The target was the bleomycin resistance protein from a Rhodobiaceae bacterium.

Target sequence: MSLTPTLRYGATMVPVRDVARSVDFYVLTLGFTVVFQAEDNSVANVHRGPVHIHLQACDDEDVLKVTAENIAVYIEVDGLDALWLEFSPRLSKLPQGSVRPPFDQPYGMREFHVKDLDGMLMFFGEEIAG

Starting nanobody, numbered sequentially along the chain rather than by an antibody scheme: QVQLVESGGGLVQPGGSLRLSCAASGSVFNILAMGWYRQAPGEQRESVASMMSNGRTHYADSVKGRFTISRDNAKNTVALQMNSLKPEDTAVYYCHADIIVGGDLNEYWGQGTQVTVSS

Predicted starting complex, target first:
Amino acid sequence: MSLTPTLRYGATMVPVRDVARSVDFYVLTLGFTVVFQAEDNSVANVHRGPVHIHLQACDDEDVLKVTAENIAVYIEVDGLDALWLEFSPRLSKLPQGSVRPPFDQPYGMREFHVKDLDGMLMFFGEEIAG
Amino acid sequence: QVQLVESGGGLVQPGGSLRLSCAASGSVFNILAMGWYRQAPGEQRESVASMMSNGRTHYADSVKGRFTISRDNAKNTVALQMNSLKPEDTAVYYCHADIIVGGDLNEYWGQGTQVTVSS
């Protein structure tokens, strides 16, 4: 028997204005599960399958702006249209411009896009067979 | 401000080859994809080949096996090697990039380079 090291998961650390509200968004809208949430809401860790997000409380508007304008998370999906059907009834509460429904990109991915509550762009994408 | 600069077009006989190059100018961090579209007179612009930042490539059926998109040695540069050219490949070829700017995915276009395949 040999011990082979494994990588268990990676996580994206994301600044948010309100950890509790962001937890509600990731759990109730995007179907994530809470791994850990500090009692003072300074941090919370959520995941769905191998996708881990660490939500960090941030009151620095410059940091929040830079993140929203420049950083994105790309999540590859098996069953993208099914995931869209799960999400779409919940997404109507989001501000206008926060959601782009499924479409085919010329680079061979079918995608939909969602901005989180602080404006960070999230791509959900599946490779188009062919 | 991001600009895309194409080069390498021209006139070639059927069966010939051309290599197009495109560079994105500026200090651009967030390029998700670069590629090539083409437009013949009276036709709609169509995707030809593209490469995602992760190296994944996609080709139009009409060019598969004949065209190859690759990264050039320079940062933020792609090349399109076009082999076994046919008269129906005649078009203006535009460099295209998908770039995250201001929290959105935006399209950027080059000025275009003419490719003409005729005997």
């Amino acid at each position: 028997m040999s011990l082979t090291p494994t990588l268990r998961y990676g996580a994206t650390m994301v600044p948010v204005r309100d950890v509790a509200r962001s937890v509600d968004f990731y759990v109730l809208t995007l179907g994530f599960t809470v791994v850990f949430q500090a009692e003072d809401n300074s941090v919370a860790n959520v995941h769905r399958g191998p996708v881990h997000i660490h939500l960090q409380a941030c009151d620095d508007e410059d940091v929040l702006k830079v993140t929203a304008e420049n950083i994105a998370v790309y999540i590859e999906v098996d069953g993208l249209d099914a995931l869209w059907l799960e999400f779409s009834p919940r997404l109507s509460k989001l501000p206008q411009g926060s959601v782009r429904p499924p479409f085919d990109q010329p680079y061979g991915m079918r995608e939909f896009h969602v901005k989180d509550l602080d404006g960070m762009l999230m791509f959900f994408g599946e490779e188009i067979a062919g | 401000q991001v600009q895309l600069v194409e080069s390498g077009g021209g006139l070639v006989q059927p069966g010939g080859s051309l290599r197009l190059s495109c560079a994105a100018s500026g200090s651009v961090f967030n390029i998700l994809a670069m590629g090539w579209y083409r437009q013949a007179p009276g036709e709609q612009r169509e995707s030809v080949a593209s490469m995602m930042s992760n190296g994944r490539t996609h080709y139009a059926d009409s060019v598969k096996g004949r065209f190859t998109i690759s990264r050039d040695n320079a940062k933020n540069t792609v090349a399109l090697q076009m082999n076994s050219l046919k008269p129906e490949d005649t078009a203006v070829y535009y460099c295209h990039a998908d770039i995250i700017v201001g929290g959105d995915l935006n399209e950027y276009w080059g000025q275009g380079t003419q490719v003409t395949v005729s005997s």

Every structure and outcome here was computed, and no binding was measured.

The first variant changed the nanobody's L to A at position 32 and G to D at position 103, and it was a far poorer predicted binder than the starting design. L32, in CDR1, had rested against target Y107 and F123, while G103, in CDR3, had made a backbone hydrogen bond with target E69. The variant could not be placed reliably. Alanine may have left a hydrophobic gap, or aspartate may have been repelled by E69. The start remained the working design.

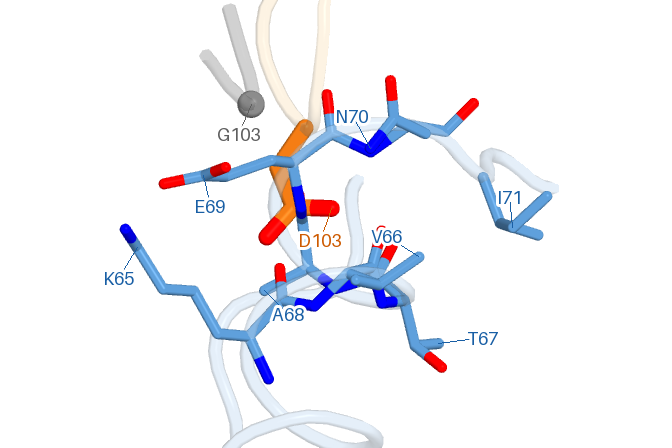
G to D at position 103 near target E69 and N70, with the variant laid onto the earlier pose, the old side chain gray, the new one orange and target residues blue. Dashes in these pictures mark polar contacts in a single prediction; only those that persist from model to model count as bonds in the text.

With L to I at position 32 and D to Y at position 104, the modelled interaction stayed about as strong. Isoleucine kept the contact with target Y107 but lost F123. In CDR3, tyrosine lay against target K115, replacing the aspartate's salt bridge. Binder I100 also reached target L121, and the backbone of binder G103 gained a hydrogen bond to K115. Gains and losses perhaps cancelled, and neither mutation was kept.

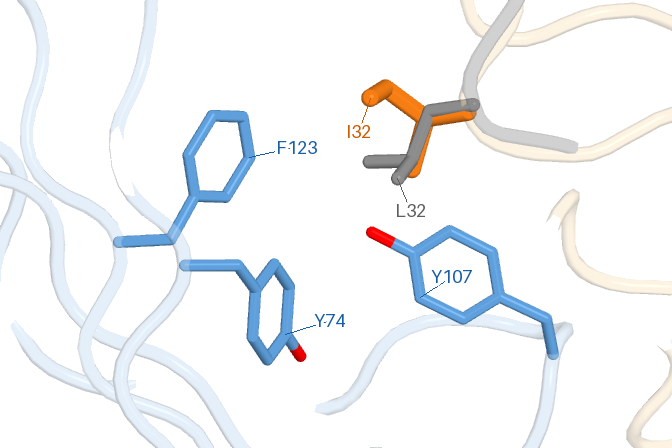
L to I at position 32, with target Y74, Y107 and F123.

Pairing L to Y at position 32 with S to V at position 50 was expected to reduce affinity sharply. S50, in CDR2, had touched target Y107 and hydrogen-bonded to the backbone of P106, a bond valine's side chain cannot make. Tyrosine may also have been too large for the leucine's place between the target's rings, though no dependable pose emerged to show this.

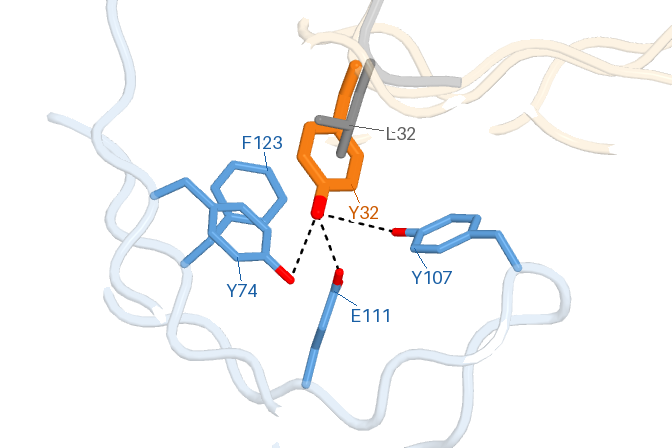
L to Y at position 32, with target Y74, Y107, E111 and F123.

F to S at position 29, together with L to F at position 32, scored far below the working design. F29, in CDR1, had only grazed target N70 and I71, but a phenylalanine there often supports the loop itself. The binding mode became uncertain, so either a loosened CDR1 or crowding beside target Y107 and F123 could have been responsible.

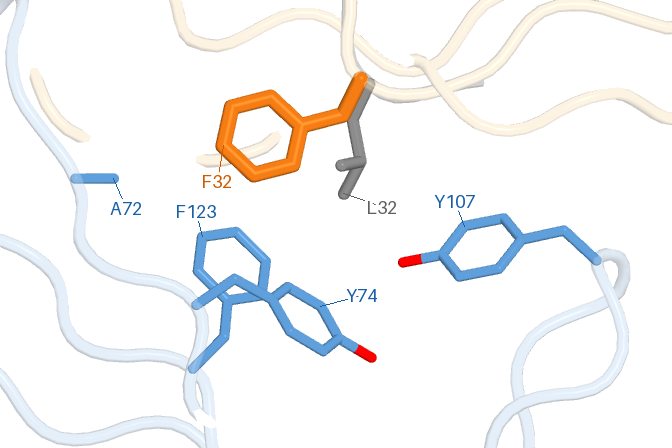
L to F at position 32, with target A72, Y74, Y107 and F123.

The modelled interaction got weaker with S to V at position 50 and G to S at position 102. Valine still met target Y107 but gave up the hydrogen bond to P106. In CDR3, position 102 went from brushing target E69 to forming a backbone hydrogen bond with it. That gain may not have made up for losing P106, and the working design stood.

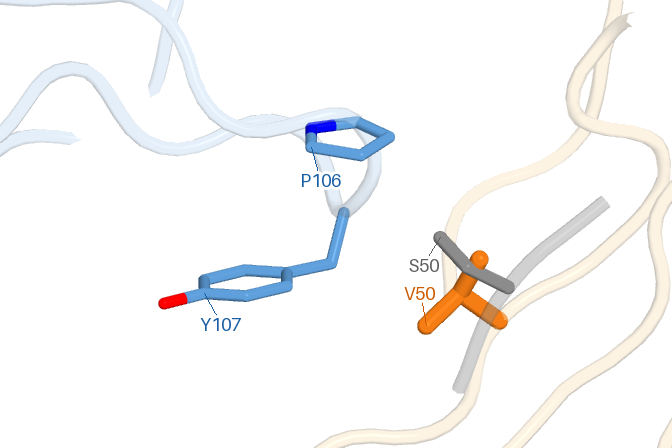
S to V at position 50, with target P106 and Y107.

R to F at position 56 and G to K at position 103 made a much poorer predicted binder. R56, in CDR2, had formed salt bridges with target E76 and E127, which phenylalanine cannot do. Lysine might have suited target E69 by charge, but it replaced a glycine whose flexibility may have enabled the backbone bond there. Without a trustworthy pose, both explanations remained conjecture.

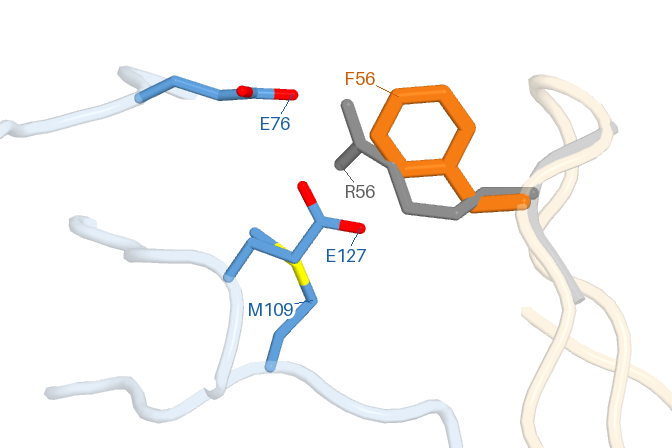
R to F at position 56, laid onto the earlier pose, with target E76, M109 and E127.

A variant carrying S to L at position 50 and G to N at position 102 scored level with the working design. Leucine lost the serine's hydrogen bond but, unlike valine, reached both target P106 and Y107, suggesting that nonpolar contact could stand in for that bond. Asparagine only skimmed target E69, as glycine had, and binder I100 picked up target L121. Nothing was carried forward.

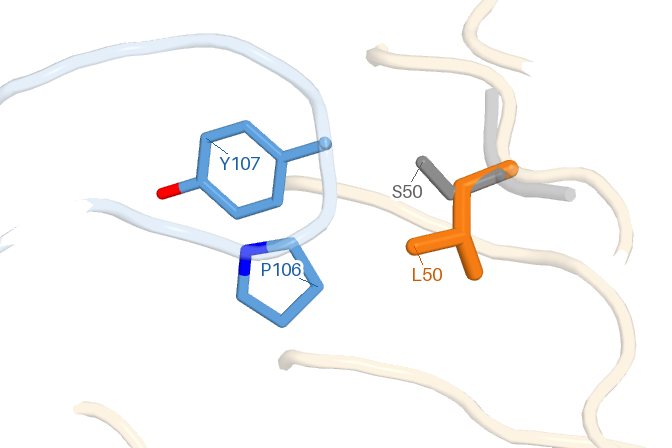
S to L at position 50, with target P106 and Y107.

Combining G to D at position 103 with L to F at position 105 left the design far inferior by the score. Binder L105, in CDR3, had leaned on target F123, and a rigid ring may have fitted there less well. No convincing complex was predicted, as with both earlier replacements of G103. That cast suspicion on losing the glycine, although it had never been changed alone.

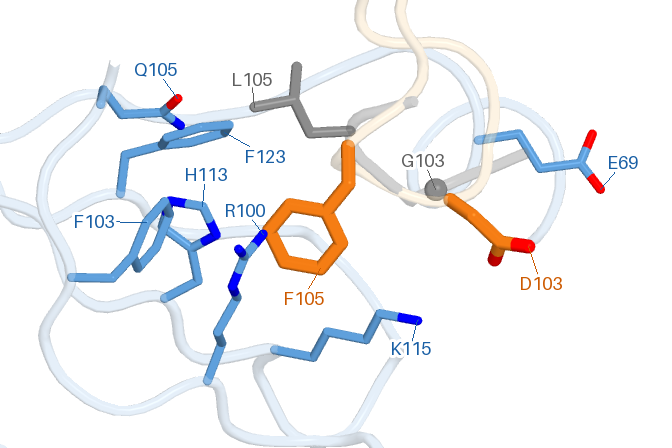
L to F at position 105 and G to D at position 103, with target residues including E69, H113, K115 and F123.

S to D at position 50 and G to D at position 102 were together expected to reduce affinity. D50 touched target Y107 but lost the bond to P106, whose backbone carbonyl needs a donor that a charged aspartate lacks. D102 brought a negative charge close to target E69. Both were plausible costs, and the starting design stayed in place.

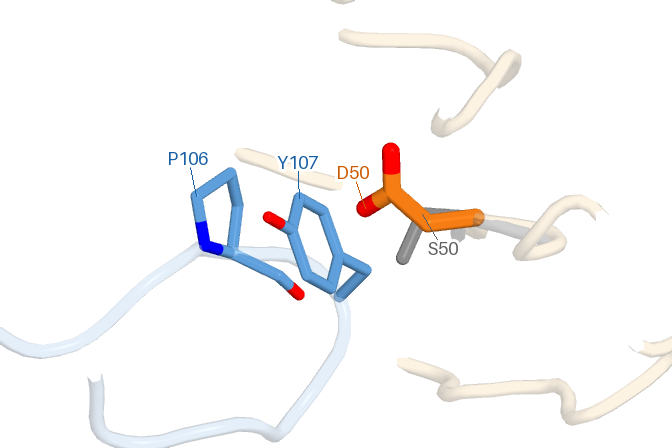
S to D at position 50, with target P106 and Y107.

With R to K at position 56 and D to F at position 98, the modelled interaction got stronger. Lysine preserved the salt bridges to target E76 and E127. In CDR3, D98 had touched only target Y107, whereas phenylalanine spread across Q105, P106 and Y107. Binder G103 gained a backbone hydrogen bond to target K115, while binder S50 lost its bond to P106. An aromatic ring seems a natural partner for proline and tyrosine, though its effect was not separated from the lysine's. This became the working design.

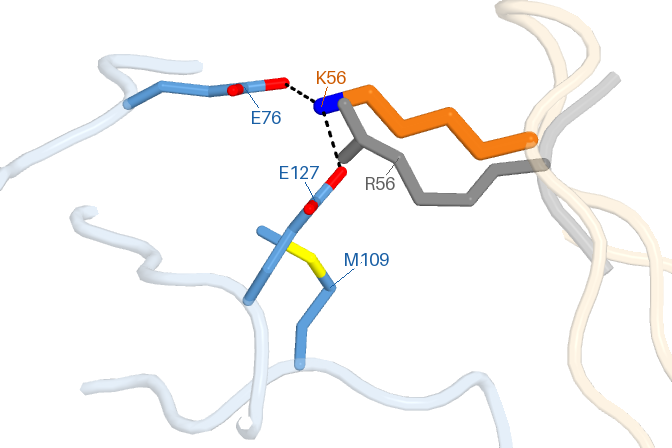
R to K at position 56, with target E76, M109 and E127.

Next came A to I at position 33 and S to D at position 50, which scored far below the new working design. Both A33, in CDR1, and S50 had sat against target Y107. The variant had no well-defined placement, but a bulkier side chain and a poorly solvated charge beside the same ring could each have disturbed the fit.

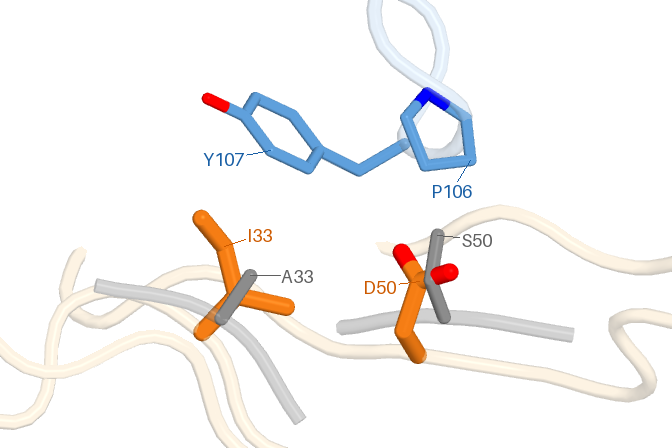
S to D at position 50 and A to I at position 33, with target P106 and Y107.

F to V at position 98 with V to H at position 101 gave a far poorer predicted binder, whose pose was unresolved. Binder V101, in CDR3, had made only glancing contact with target E69, while F98 had covered target Q105, P106 and Y107. Valine was probably too short to span that surface, although the histidine could also have contributed.

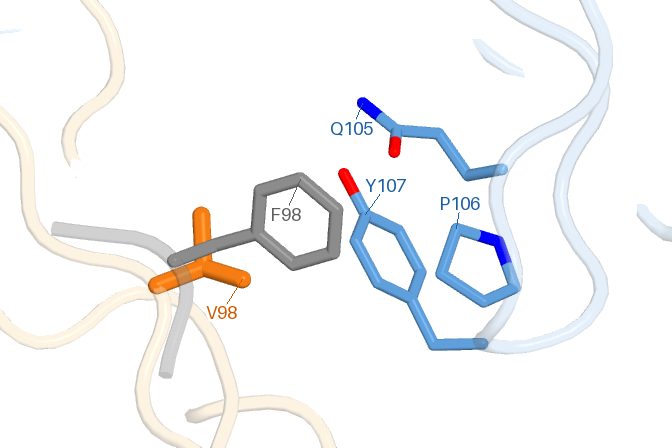
F to V at position 98, with target Q105, P106 and Y107.

The modelled interaction got much weaker with S to D at position 50 and D to L at position 104, and the pose was again unreliable. These mutations put a charge where serine had met target Y107 and removed the salt bridge to target K115. An earlier variant with tyrosine at 104 had held its ground without that bridge, so its loss was not an obvious explanation by itself.

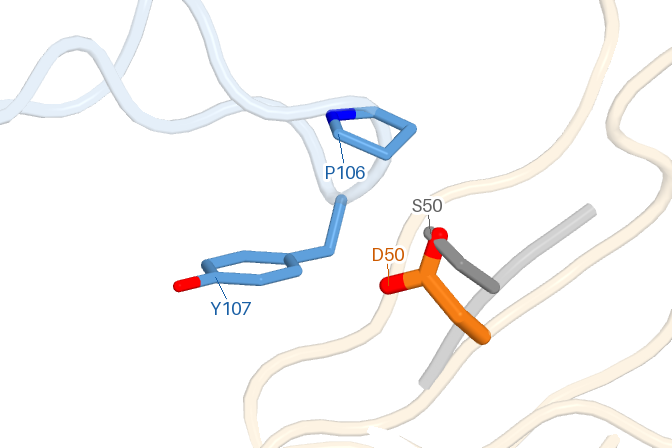
S to D at position 50, with target P106 and Y107.

N to S at position 54 and V to R at position 101 produced a variant that was superior by the score. N54, in CDR2, had been at the fringe of target E76, and serine made no consistent contact. Arginine, like valine, only brushed target E69, while binder I100 gained contact with target N70. A positive charge near the glutamate may have helped, but the contacts did not really explain the gain. Both mutations entered the working design.

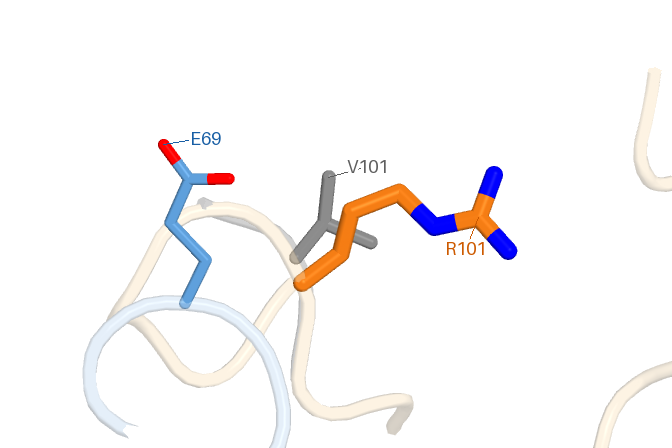
V to R at position 101, with target E69.

L to Y at position 32 and D to I at position 104 were expected to reduce affinity greatly. In the working design, L32 now nestled against target Y74 and F123, and D104 only lightly touched target K115 and L121. No credible pose was found. Every variant with an aromatic residue at 32 had fared this way, consistent with limited room there, though each carried a second mutation.

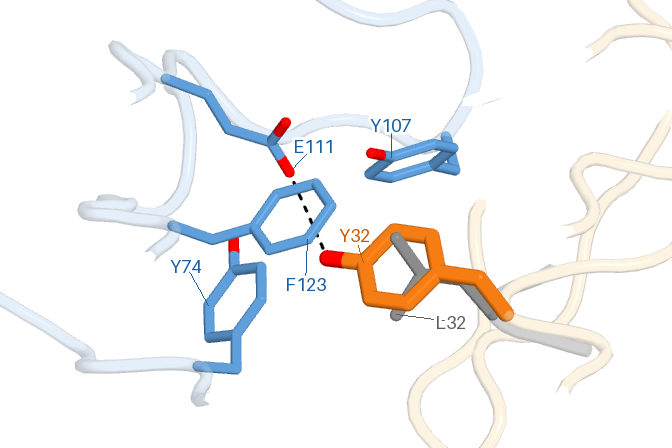
L to Y at position 32, with target Y74, Y107, E111 and F123.

S to Y at position 50 and R to K at position 101 yielded a better predicted binder. Serine had been touching only target Y107, whereas tyrosine lay against both P106 and Y107. Lysine kept a positive charge loosely near target E69. Binder framework residue Y37 lost contact with P106, and binder I100 with target N70. The larger ring may have taken over the covering of the proline, though the lysine's share was unknown. The pair was carried into the working design.

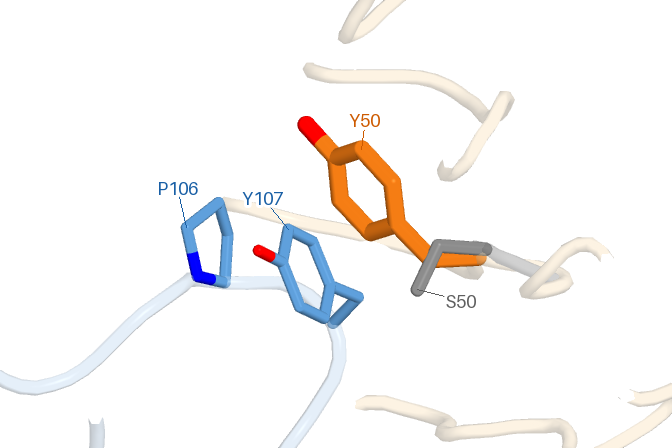
S to Y at position 50, with target P106 and Y107.

Y to S at position 50 and F to D at position 98 scored far below that design. Both restored residues still touched target Y107, but neither reached P106 as the two rings had. This supported the value of covering the proline, without showing which ring mattered more.

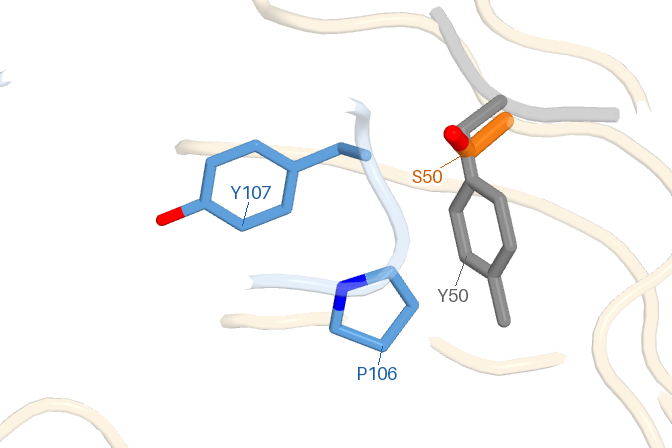
Y to S at position 50, with target P106 and Y107.

The best design overall therefore carried Y50, S54, K56, F98 and K101. It was a far better predicted binder than the start, with a confidently modelled interface.

Final sequence: QVQLVESGGGLVQPGGSLRLSCAASGSVFNILAMGWYRQAPGEQRESVAYMMSSGKTHYADSVKGRFTISRDNAKNTVALQMNSLKPEDTAVYYCHAFIIKGGDLNEYWGQGTQVTVSS

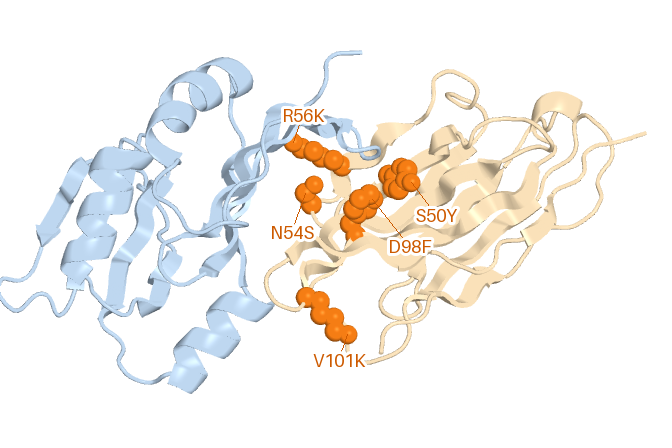
The final complex, with the target pale blue, the binder pale orange and side chains that differ from the start as orange spheres.

The predictions favored a binder that surrounded the target's P106 and Y107 loop, with aromatic side chains at binder positions 50 and 98 and with A33, M52 and H58 also meeting Y107. They favored medium-sized aliphatic residues against target F123, supplied by binder L32, I100 and L105, and a positive residue at 56 to pair with target E76 and E127. Binder N30 held the backbone of target N70, glycines at 102 and 103 bonded to the backbone of target E69, and D104 paired with target K115, although that bridge appeared replaceable. A positive residue at 101 accompanied gains without forming a firm contact.

Since mutations always came in pairs, the warnings were less certain. The predictions disfavored variants with alanine or an aromatic ring at 32, extra bulk at 33, aspartate or valine at 50, acidic residues near target E69, a charged replacement for G103, loss of the positive charge at 56, or loss of the ring at 98.